A binder at this site has to cover a chemically mixed surface of strands, loops and a helix edge, where aromatic and aliphatic patches lie beside charged side chains and exposed backbone. The problem is to bury the greasy parts without leaving the polar ones short of partners. The target is a bacterial DUF3221 domain-containing protein, and the binder is a nanobody. All complexes here are modelled, and every binding outcome is a prediction drawn from them rather than a measurement.

Target sequence: TKTEQIEGYIIKVEENGILVADDITSDKYEAIKDKSISELTEEGISLVYFSNDDISNIRVGNKLEIWFVGNIAASYPGQARAIKIEVIE

Starting nanobody: QVQLQESGGGLVQAGGSLRLSCAASGTTVSDNNVGWYRQAPGKEREFVATIFTGGMTFYADSVKGRFTISRDNAKNTVYLQMNSLKPEDTAVYYCAVYELSPGYYEYWGQGTQVTVSS

Backbone model:
Amino acid sequence: TKTEQIEGYIIKVEENGILVADDITSDKYEAIKDKSISELTEEGISLVYFSNDDISNIRVGNKLEIWFVGNIAASYPGQARAIKIEVIE
Amino acid sequence: QVQLQESGGGLVQAGGSLRLSCAASGTTVSDNNVGWYRQAPGKEREFVATIFTGGMTFYADSVKGRFTISRDNAKNTVYLQMNSLKPEDTAVYYCAVYELSPGYYEYWGQGTQVTVSS
């Protein structure tokens, strides 16, 4: 199974997972950061929930590079298990 | 092996309530993302609600405010509380478990029928 990666901004952080807005610019993030998840979905923002057991030092608004194995599940939002997460601002 | 058993469906009048249960074996609902989907005759299966491992929930716009997804880790069961039911909610409701570790697997129950009469 192939390792894949995406870049995105953190919309929400919880203990064992993060909700990421996939492949958006910093300007777009600033425009949408205060919107509800429902509003983001209506605007066509791609949201993916990444599970990971250790997501210390990660905050809403961080830009991340995220590696995961396999495909993002065709669920709503998308979902995958992250194997590596790196803050890239 | 993973098995999911939905229950709690039935016939109810518009405005009524039902609580669906999805009892899991062979997997743990607290360690995985769990969702409810529904399919009405002649329509494609549509998303209803999801609860993620950290507790975050998502709802389809058509059910937001009326349906609540929750889980009981001690019973290894996920619930869908459906209030203010409408005839448009008539469908077979399925639960799905997404096991994303170590690989990717999705498991589905056989469904439970919900019929809302006017």

Numbering runs sequentially along each chain, not by an antibody scheme, and all mutations are in the binder. At the start, the binder's CDR2 lays F52, M56 and F58 over a patch that includes target L19, Y49 and P77. Its framework reaches target Y76 and S38, while CDR3 meets target A73, S75, Q79 and A80.

The first mutant changes G to D at position 55 in CDR2 and L to P at position 100 in CDR3, and is predicted to bind about as well as the start. G55 only brushes target E14, and D55 finds no lasting partner. L100 rests against target Q79 and A80, whereas proline just grazes S51 and R81. The contacts do not explain why that loss costs so little. The starting design stays the best so far.

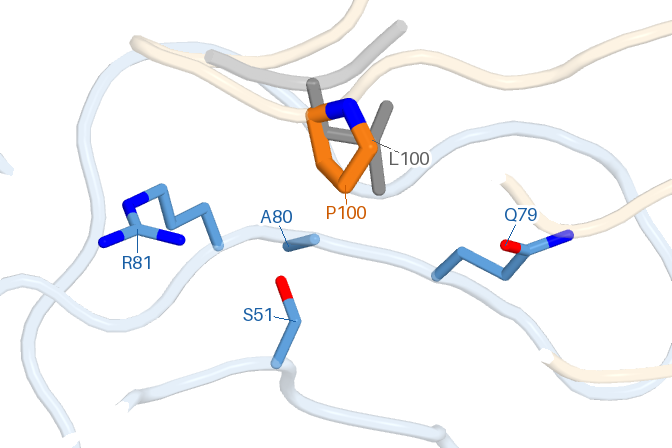
L to P at position 100 near target S51, Q79, A80 and R81, with the old side chain gray, the new one orange and target residues blue. The close-ups each come from a single predicted structure, whose polar contacts are dashed; the text goes by what most predictions agree on, which may be fewer bonds.

Changing F to P at position 58 and Y to Q at position 98 gives a mutant predicted to bind worse. It has no reliable placement, so only the old contacts can be read. F58 covers target L19, I37 and P77, and Y98 lies against target S75 and Q79. Losing both rings probably removes useful packing, and proline may also distort the CDR2 strand.

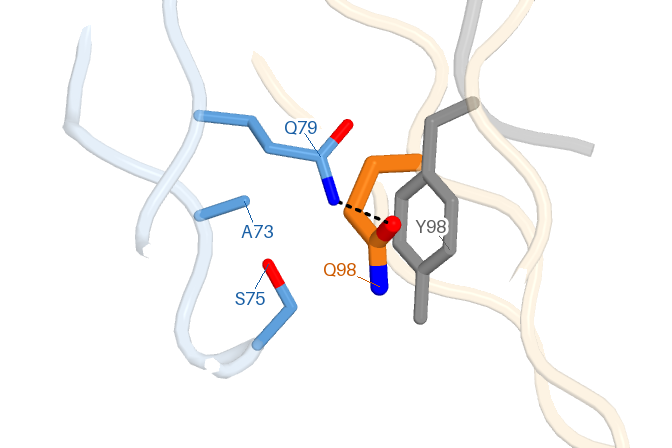
Y to Q at position 98, with target A73, S75 and Q79.

With T to L at position 50, F to Q at position 52 and Y to H at position 98, the modelled interface deteriorates, and the binding geometry is again uncertain. T50 hydrogen-bonds to the backbone of target Y76, which a leucine side chain cannot do. Glutamine puts a polar amide where F52 meets target Y49, P77 and Q79, and histidine shrinks the ring at 98. Any of these could be responsible.

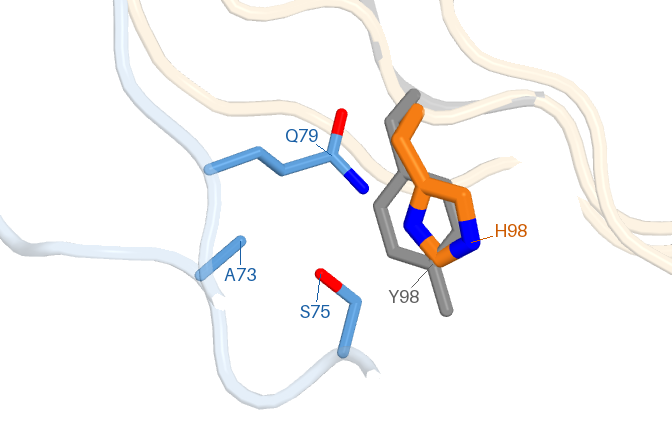
Y to H at position 98, laid onto the earlier design's pose, with target A73, S75 and Q79.

Next come F to L at position 52, M to D at position 56 and P to V at position 102, and the mutant is predicted to bind better. L52 keeps only target Y49 among phenylalanine's partners. M56 had packed against target K12, E14, L19 and Y49, with a backbone hydrogen bond to E14. D56 instead touches target I37 and forms a salt bridge with K12, though it sits near the like charge of E14. Neither residue at 102 holds a contact. Elsewhere, binder N33, T50 and F58 gain packing on target Y49, P77 and Y76 respectively, while Y98 leaves S75. The salt bridge or this resettling may account for the gain. This becomes the best design so far.

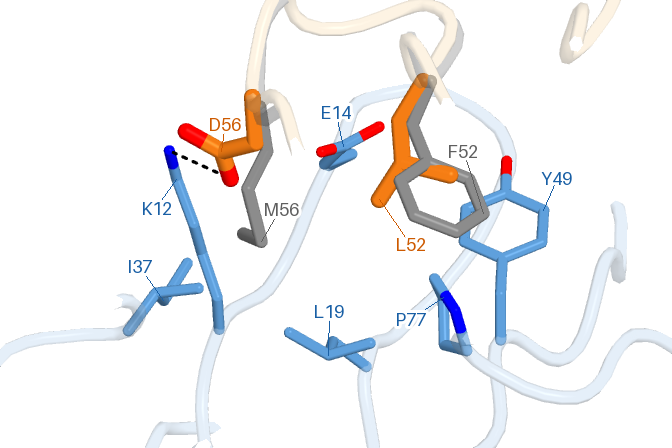
M to D at position 56 and F to L at position 52, the old binder laid onto the new pose, with target K12, E14, L19, I37, Y49 and P77.

On that background, D to N at position 56 with Y to R at position 98 is predicted to bind far worse, and no dependable complex emerges. Asparagine lacks the charge that pairs with target K12. Arginine replaces a flat ring, now lying on target A73 and Q79, with a flexible cation that probably suits this uncharged spot poorly.

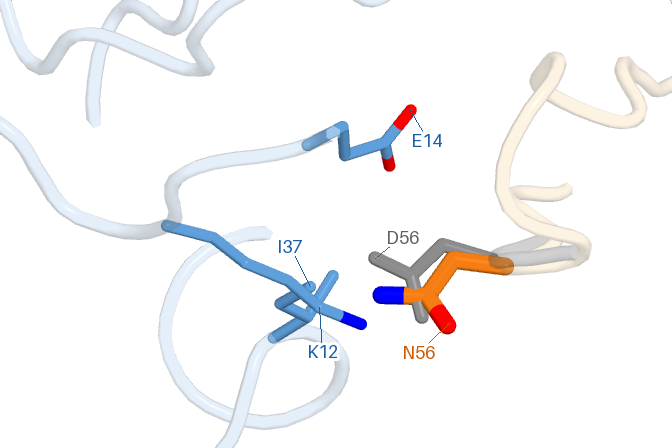
D to N at position 56, laid onto the earlier design's pose, with target K12, E14 and I37.

After L to M at position 52 and Y to W at position 104, the modelled interface improves. Flexible M52 keeps target Y49 and also reaches P77. Y104 rested only on target A73, whereas the larger indole spreads across N71, I72 and A73, and W104 hydrogen-bonds to both the side chain and backbone of N71. Tryptophan seems well matched to a loop offering both surface and polar partners, although the two mutations are not separated. Binder Y98 regains target S75 and V102 meets target V69, while a few contacts of binder N33, D56 and L100 lapse. Both mutations join the best design so far.

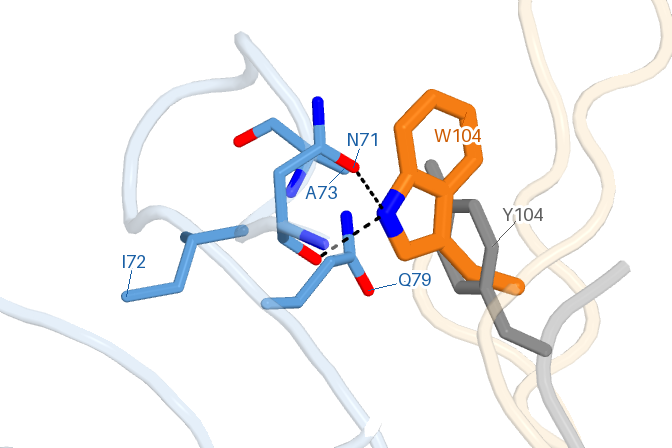
Y to W at position 104, with target N71, I72, A73 and Q79.

A CDR3 mutant combines Y to L at position 98, L to T at position 100 and W to Y at position 104. Predicted binding is much worse, with no trustworthy pose. Each side chain shrinks, including L100, which by now spans target Y49, S51, Q79 and A80. The loop probably gives up too much surface at once.

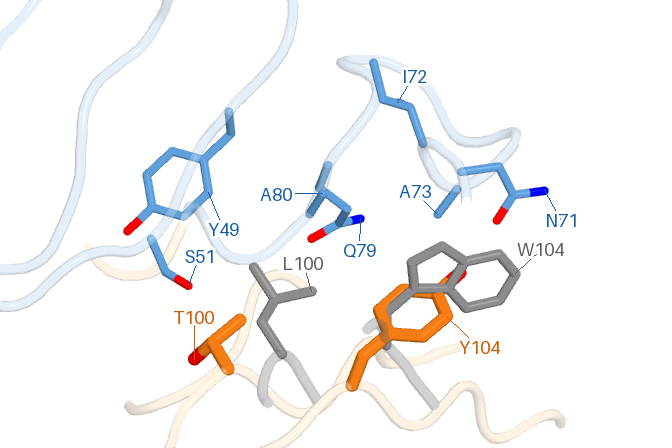
L to T at position 100 and W to Y at position 104, laid onto the earlier design's pose, with target Y49, S51, N71, I72, A73, Q79 and A80.

M to Y at position 52 together with S to G at position 101 is predicted to bind far worse, and the model cannot place it with confidence. A rigid phenol may fit badly where methionine lies against target Y49 and P77. S101 only skims target R81, but glycine could loosen CDR3.

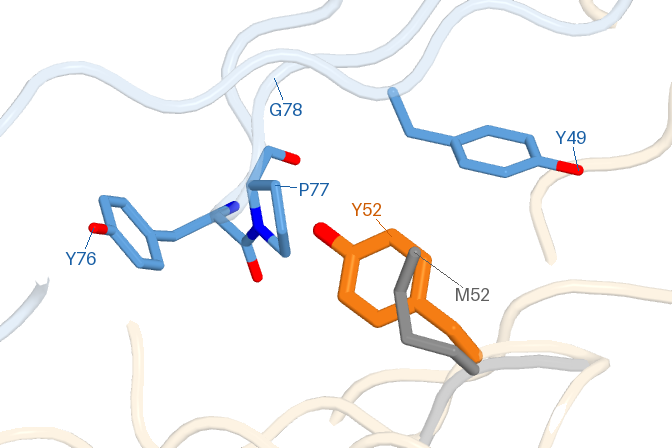
M to Y at position 52, laid onto the earlier design's pose, with target Y49, Y76, P77 and G78.

When G to T at position 54 accompanies S to G at position 101, the modelled interface deteriorates sharply. T54 packs against and hydrogen-bonds to target E14, which glycine hardly touches. Position 101 still grazes target R81, while binder L100 loses target S51 and N33 regains Q79. These contacts do not explain so large a drop. One or both mutations may upset a loop's preferred shape.

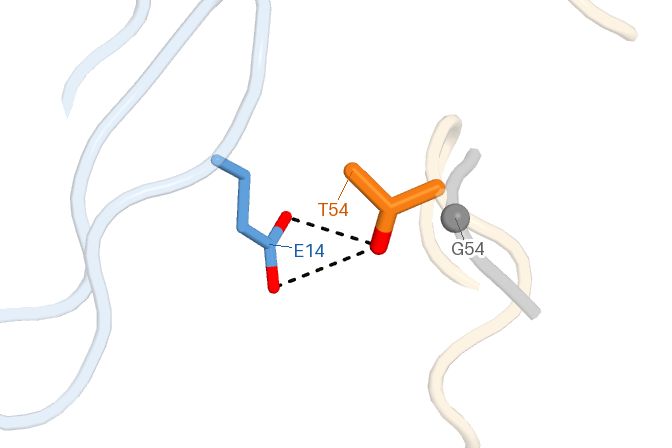
G to T at position 54, with target E14.

The mutant with T to I at position 53 and G to I at position 54 is predicted to bind much worse. Position 53 remains marginal beside target Y49, and I54 now presses on target K12 and E14. In CDR3, S101 gains a backbone hydrogen bond to target R81, but W104 loses its packing and side-chain hydrogen bond with target N71, and V102 leaves V69. Bulk in the CDR2 turn may shift the binder enough to disturb the other loop.

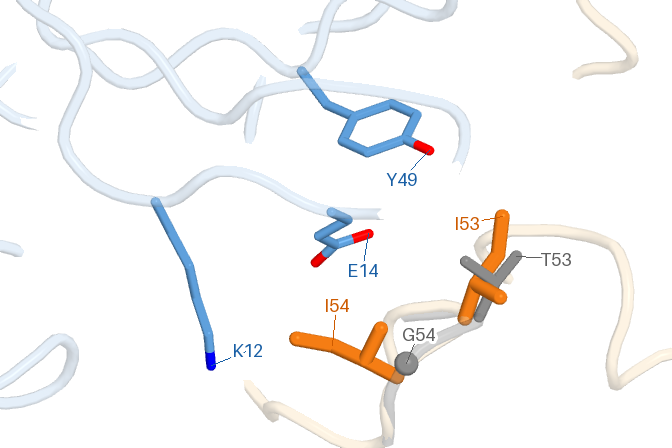
G to I at position 54 and T to I at position 53, with target K12, E14 and Y49.

For G to L at position 54, Y to W at position 59 and G to R at position 103, the prediction is far worse binding, without a credible pose. The original residues only brush the target, at E14, at T41, and at V69 and R81 respectively. Position 54 again loses its glycine, and arginine at 103 could be repelled by target R81.

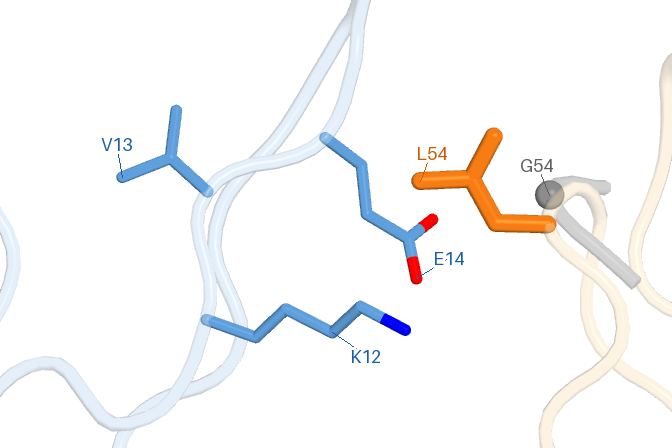
G to L at position 54, with target K12, V13 and E14.

Taking L to M at position 100 and W to Q at position 104 makes the modelled interface deteriorate. M100 keeps target Y49 and S51 and adds a backbone hydrogen bond to S51, but lets go of Q79 and A80. Q104 makes no stable contact, and binder V102 slips off target V69. Glutamine can hydrogen-bond, but apparently does not settle on this loop without a ring's broad face.

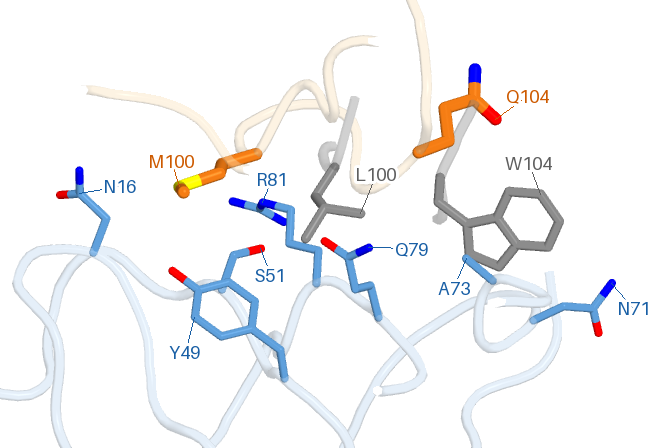
L to M at position 100 and W to Q at position 104, with target Y49, S51, N71, A73, Q79 and R81.

Another mutant carries G to R at position 54, S to W at position 101 and W to H at position 104, and is predicted to bind far worse. Its pose is unresolved. Large side chains enter positions that scarcely touch target E14 and R81 and may crowd them, while histidine offers less surface to target N71, I72 and A73.

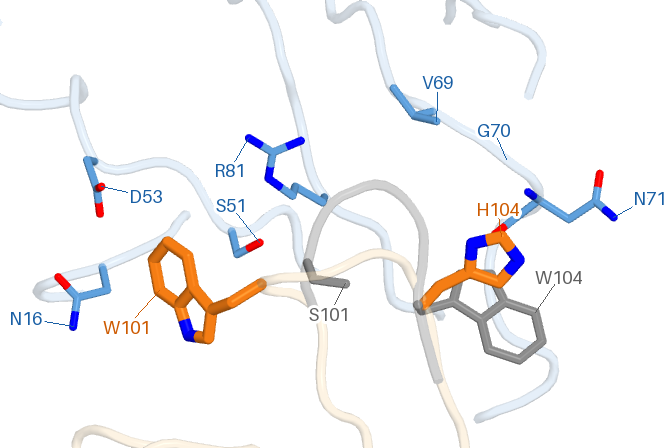
W to H at position 104 and S to W at position 101, with target S51, V69, G70, N71 and R81.

With M to F at position 52 and W to Y at position 104, both starting residues return, and the modelled interface deteriorates greatly. F52 adds target Q79 to Y49 and P77. Y104 touches target N71 and A73 but loses I72 and the hydrogen bonds. Binder L100 and S101 gain backbone hydrogen bonds, yet T50 loses its bond to target Y76, K64 its salt bridge with target E42, and L100 its packing on Y49. The new contacts apparently do not compensate.

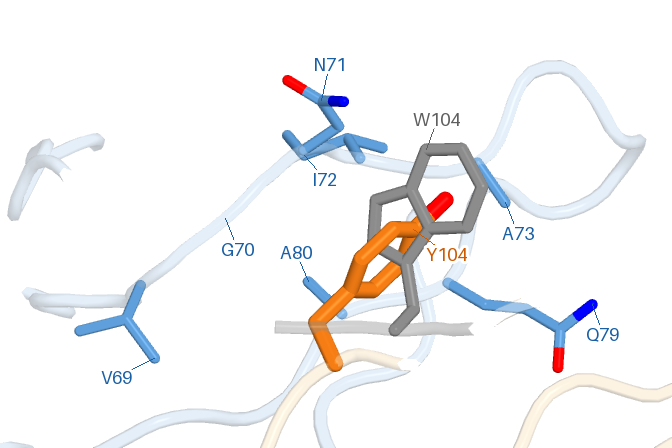
W to Y at position 104, with target N71, I72, A73 and Q79.

D to S at position 56 paired with W to I at position 104 is predicted to bind much worse. Serine trades the salt bridge for hydrogen bonds to target K12 and E14. Isoleucine only grazes target N71, A73 and Q79, suggesting that hydrophobicity alone cannot replace the indole's reach and hydrogen bonding.

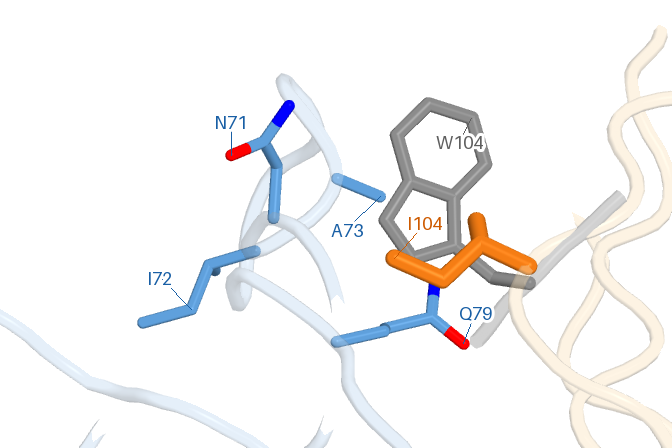
W to I at position 104, with target N71, I72, A73 and Q79.

Combining Y to R at position 98 with W to Y at position 104 lowers predicted binding steeply and leaves no convincing complex. Y98 and W104 both rest on target A73, so altering them together probably undermines the hold on that loop.

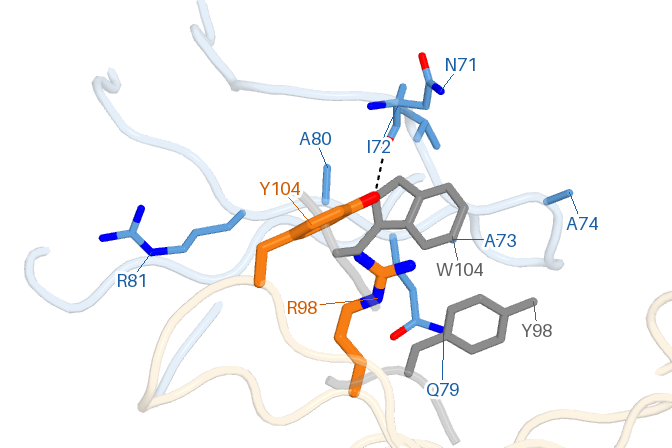
W to Y at position 104 and Y to R at position 98, with target N71, I72, A73 and Q79.

The mutant with D to M at position 56 and G to F at position 103 is predicted to bind far better. Methionine gives up the salt bridge to target K12 but removes the negative charge beside E14. It packs along target K12, E14 and L19 and restores the backbone hydrogen bond to E14. Where G103 barely reached the target, F103 lies on G70 and N71, extending the aromatic cover next to W104. Binder K64 loses its salt bridge with target E42. Either mutation may drive the gain, and the result suggests that aspartate was never essential at 56. Both are kept.

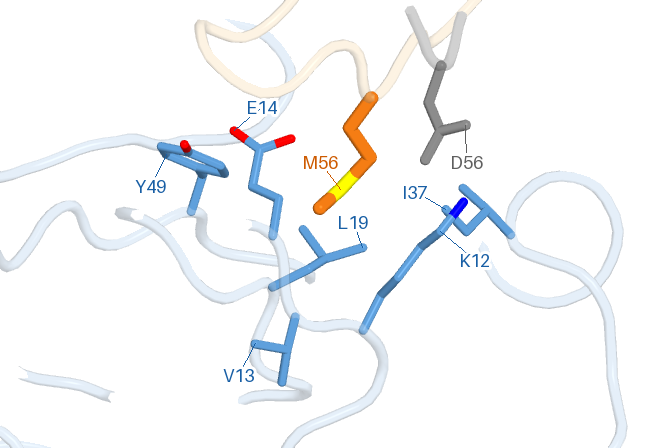
D to M at position 56, with target K12, V13, E14, L19, I37 and Y49.

This is the best design overall, with a confidently modelled interface, and it is predicted to bind far better than the start. Its net mutations are F to M at position 52, P to V at position 102, G to F at position 103 and Y to W at position 104.

Final nanobody: QVQLQESGGGLVQAGGSLRLSCAASGTTVSDNNVGWYRQAPGKEREFVATIMTGGMTFYADSVKGRFTISRDNAKNTVYLQMNSLKPEDTAVYYCAVYELSVFWYEYWGQGTQVTVSS

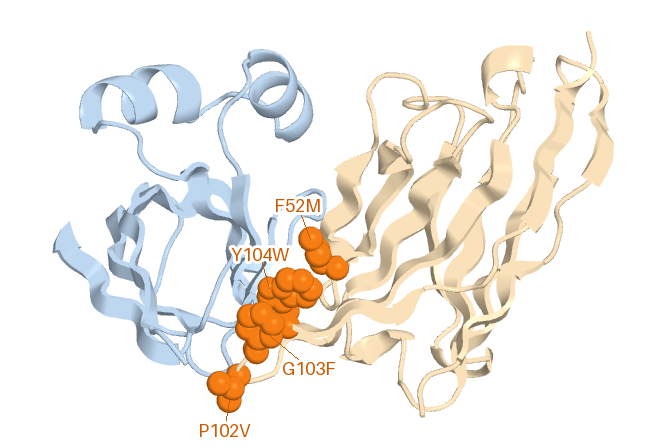
The final complex, target pale blue and binder pale orange, with side chains that differ from the start as orange spheres.

The predictions favor broad hydrophobic cover edged with hydrogen bonds, though mutations always came in groups and single-position preferences are inferences. In CDR3, the favored side chains are aromatic: W104 on target N71 to A73, F103 on G70 and N71, and Y98 on A73, S75 and Q79. Beside them, aliphatic L100 covers target Q79 to R81 and V102 meets V69. In CDR2, flexible methionines suit position 52, against target Y49 and P77, and position 56, along K12, E14 and L19, while F58 covers L19, I37 and P77. Binder F47 packs on target Y76, whose backbone takes hydrogen bonds from binder Y37 and T50. Binder N33 and K64 bond to target Q79 and S38, and the backbone of binder residues 54 to 56 bonds to target E14.

The predictions argue against replacing G54, Y98 or W104, since every mutant that does so is expected to bind worse. They also discourage glycine at 101 and a return to aromatic bulk at 52, and they give no reason to pursue salt bridges at the expense of close packing.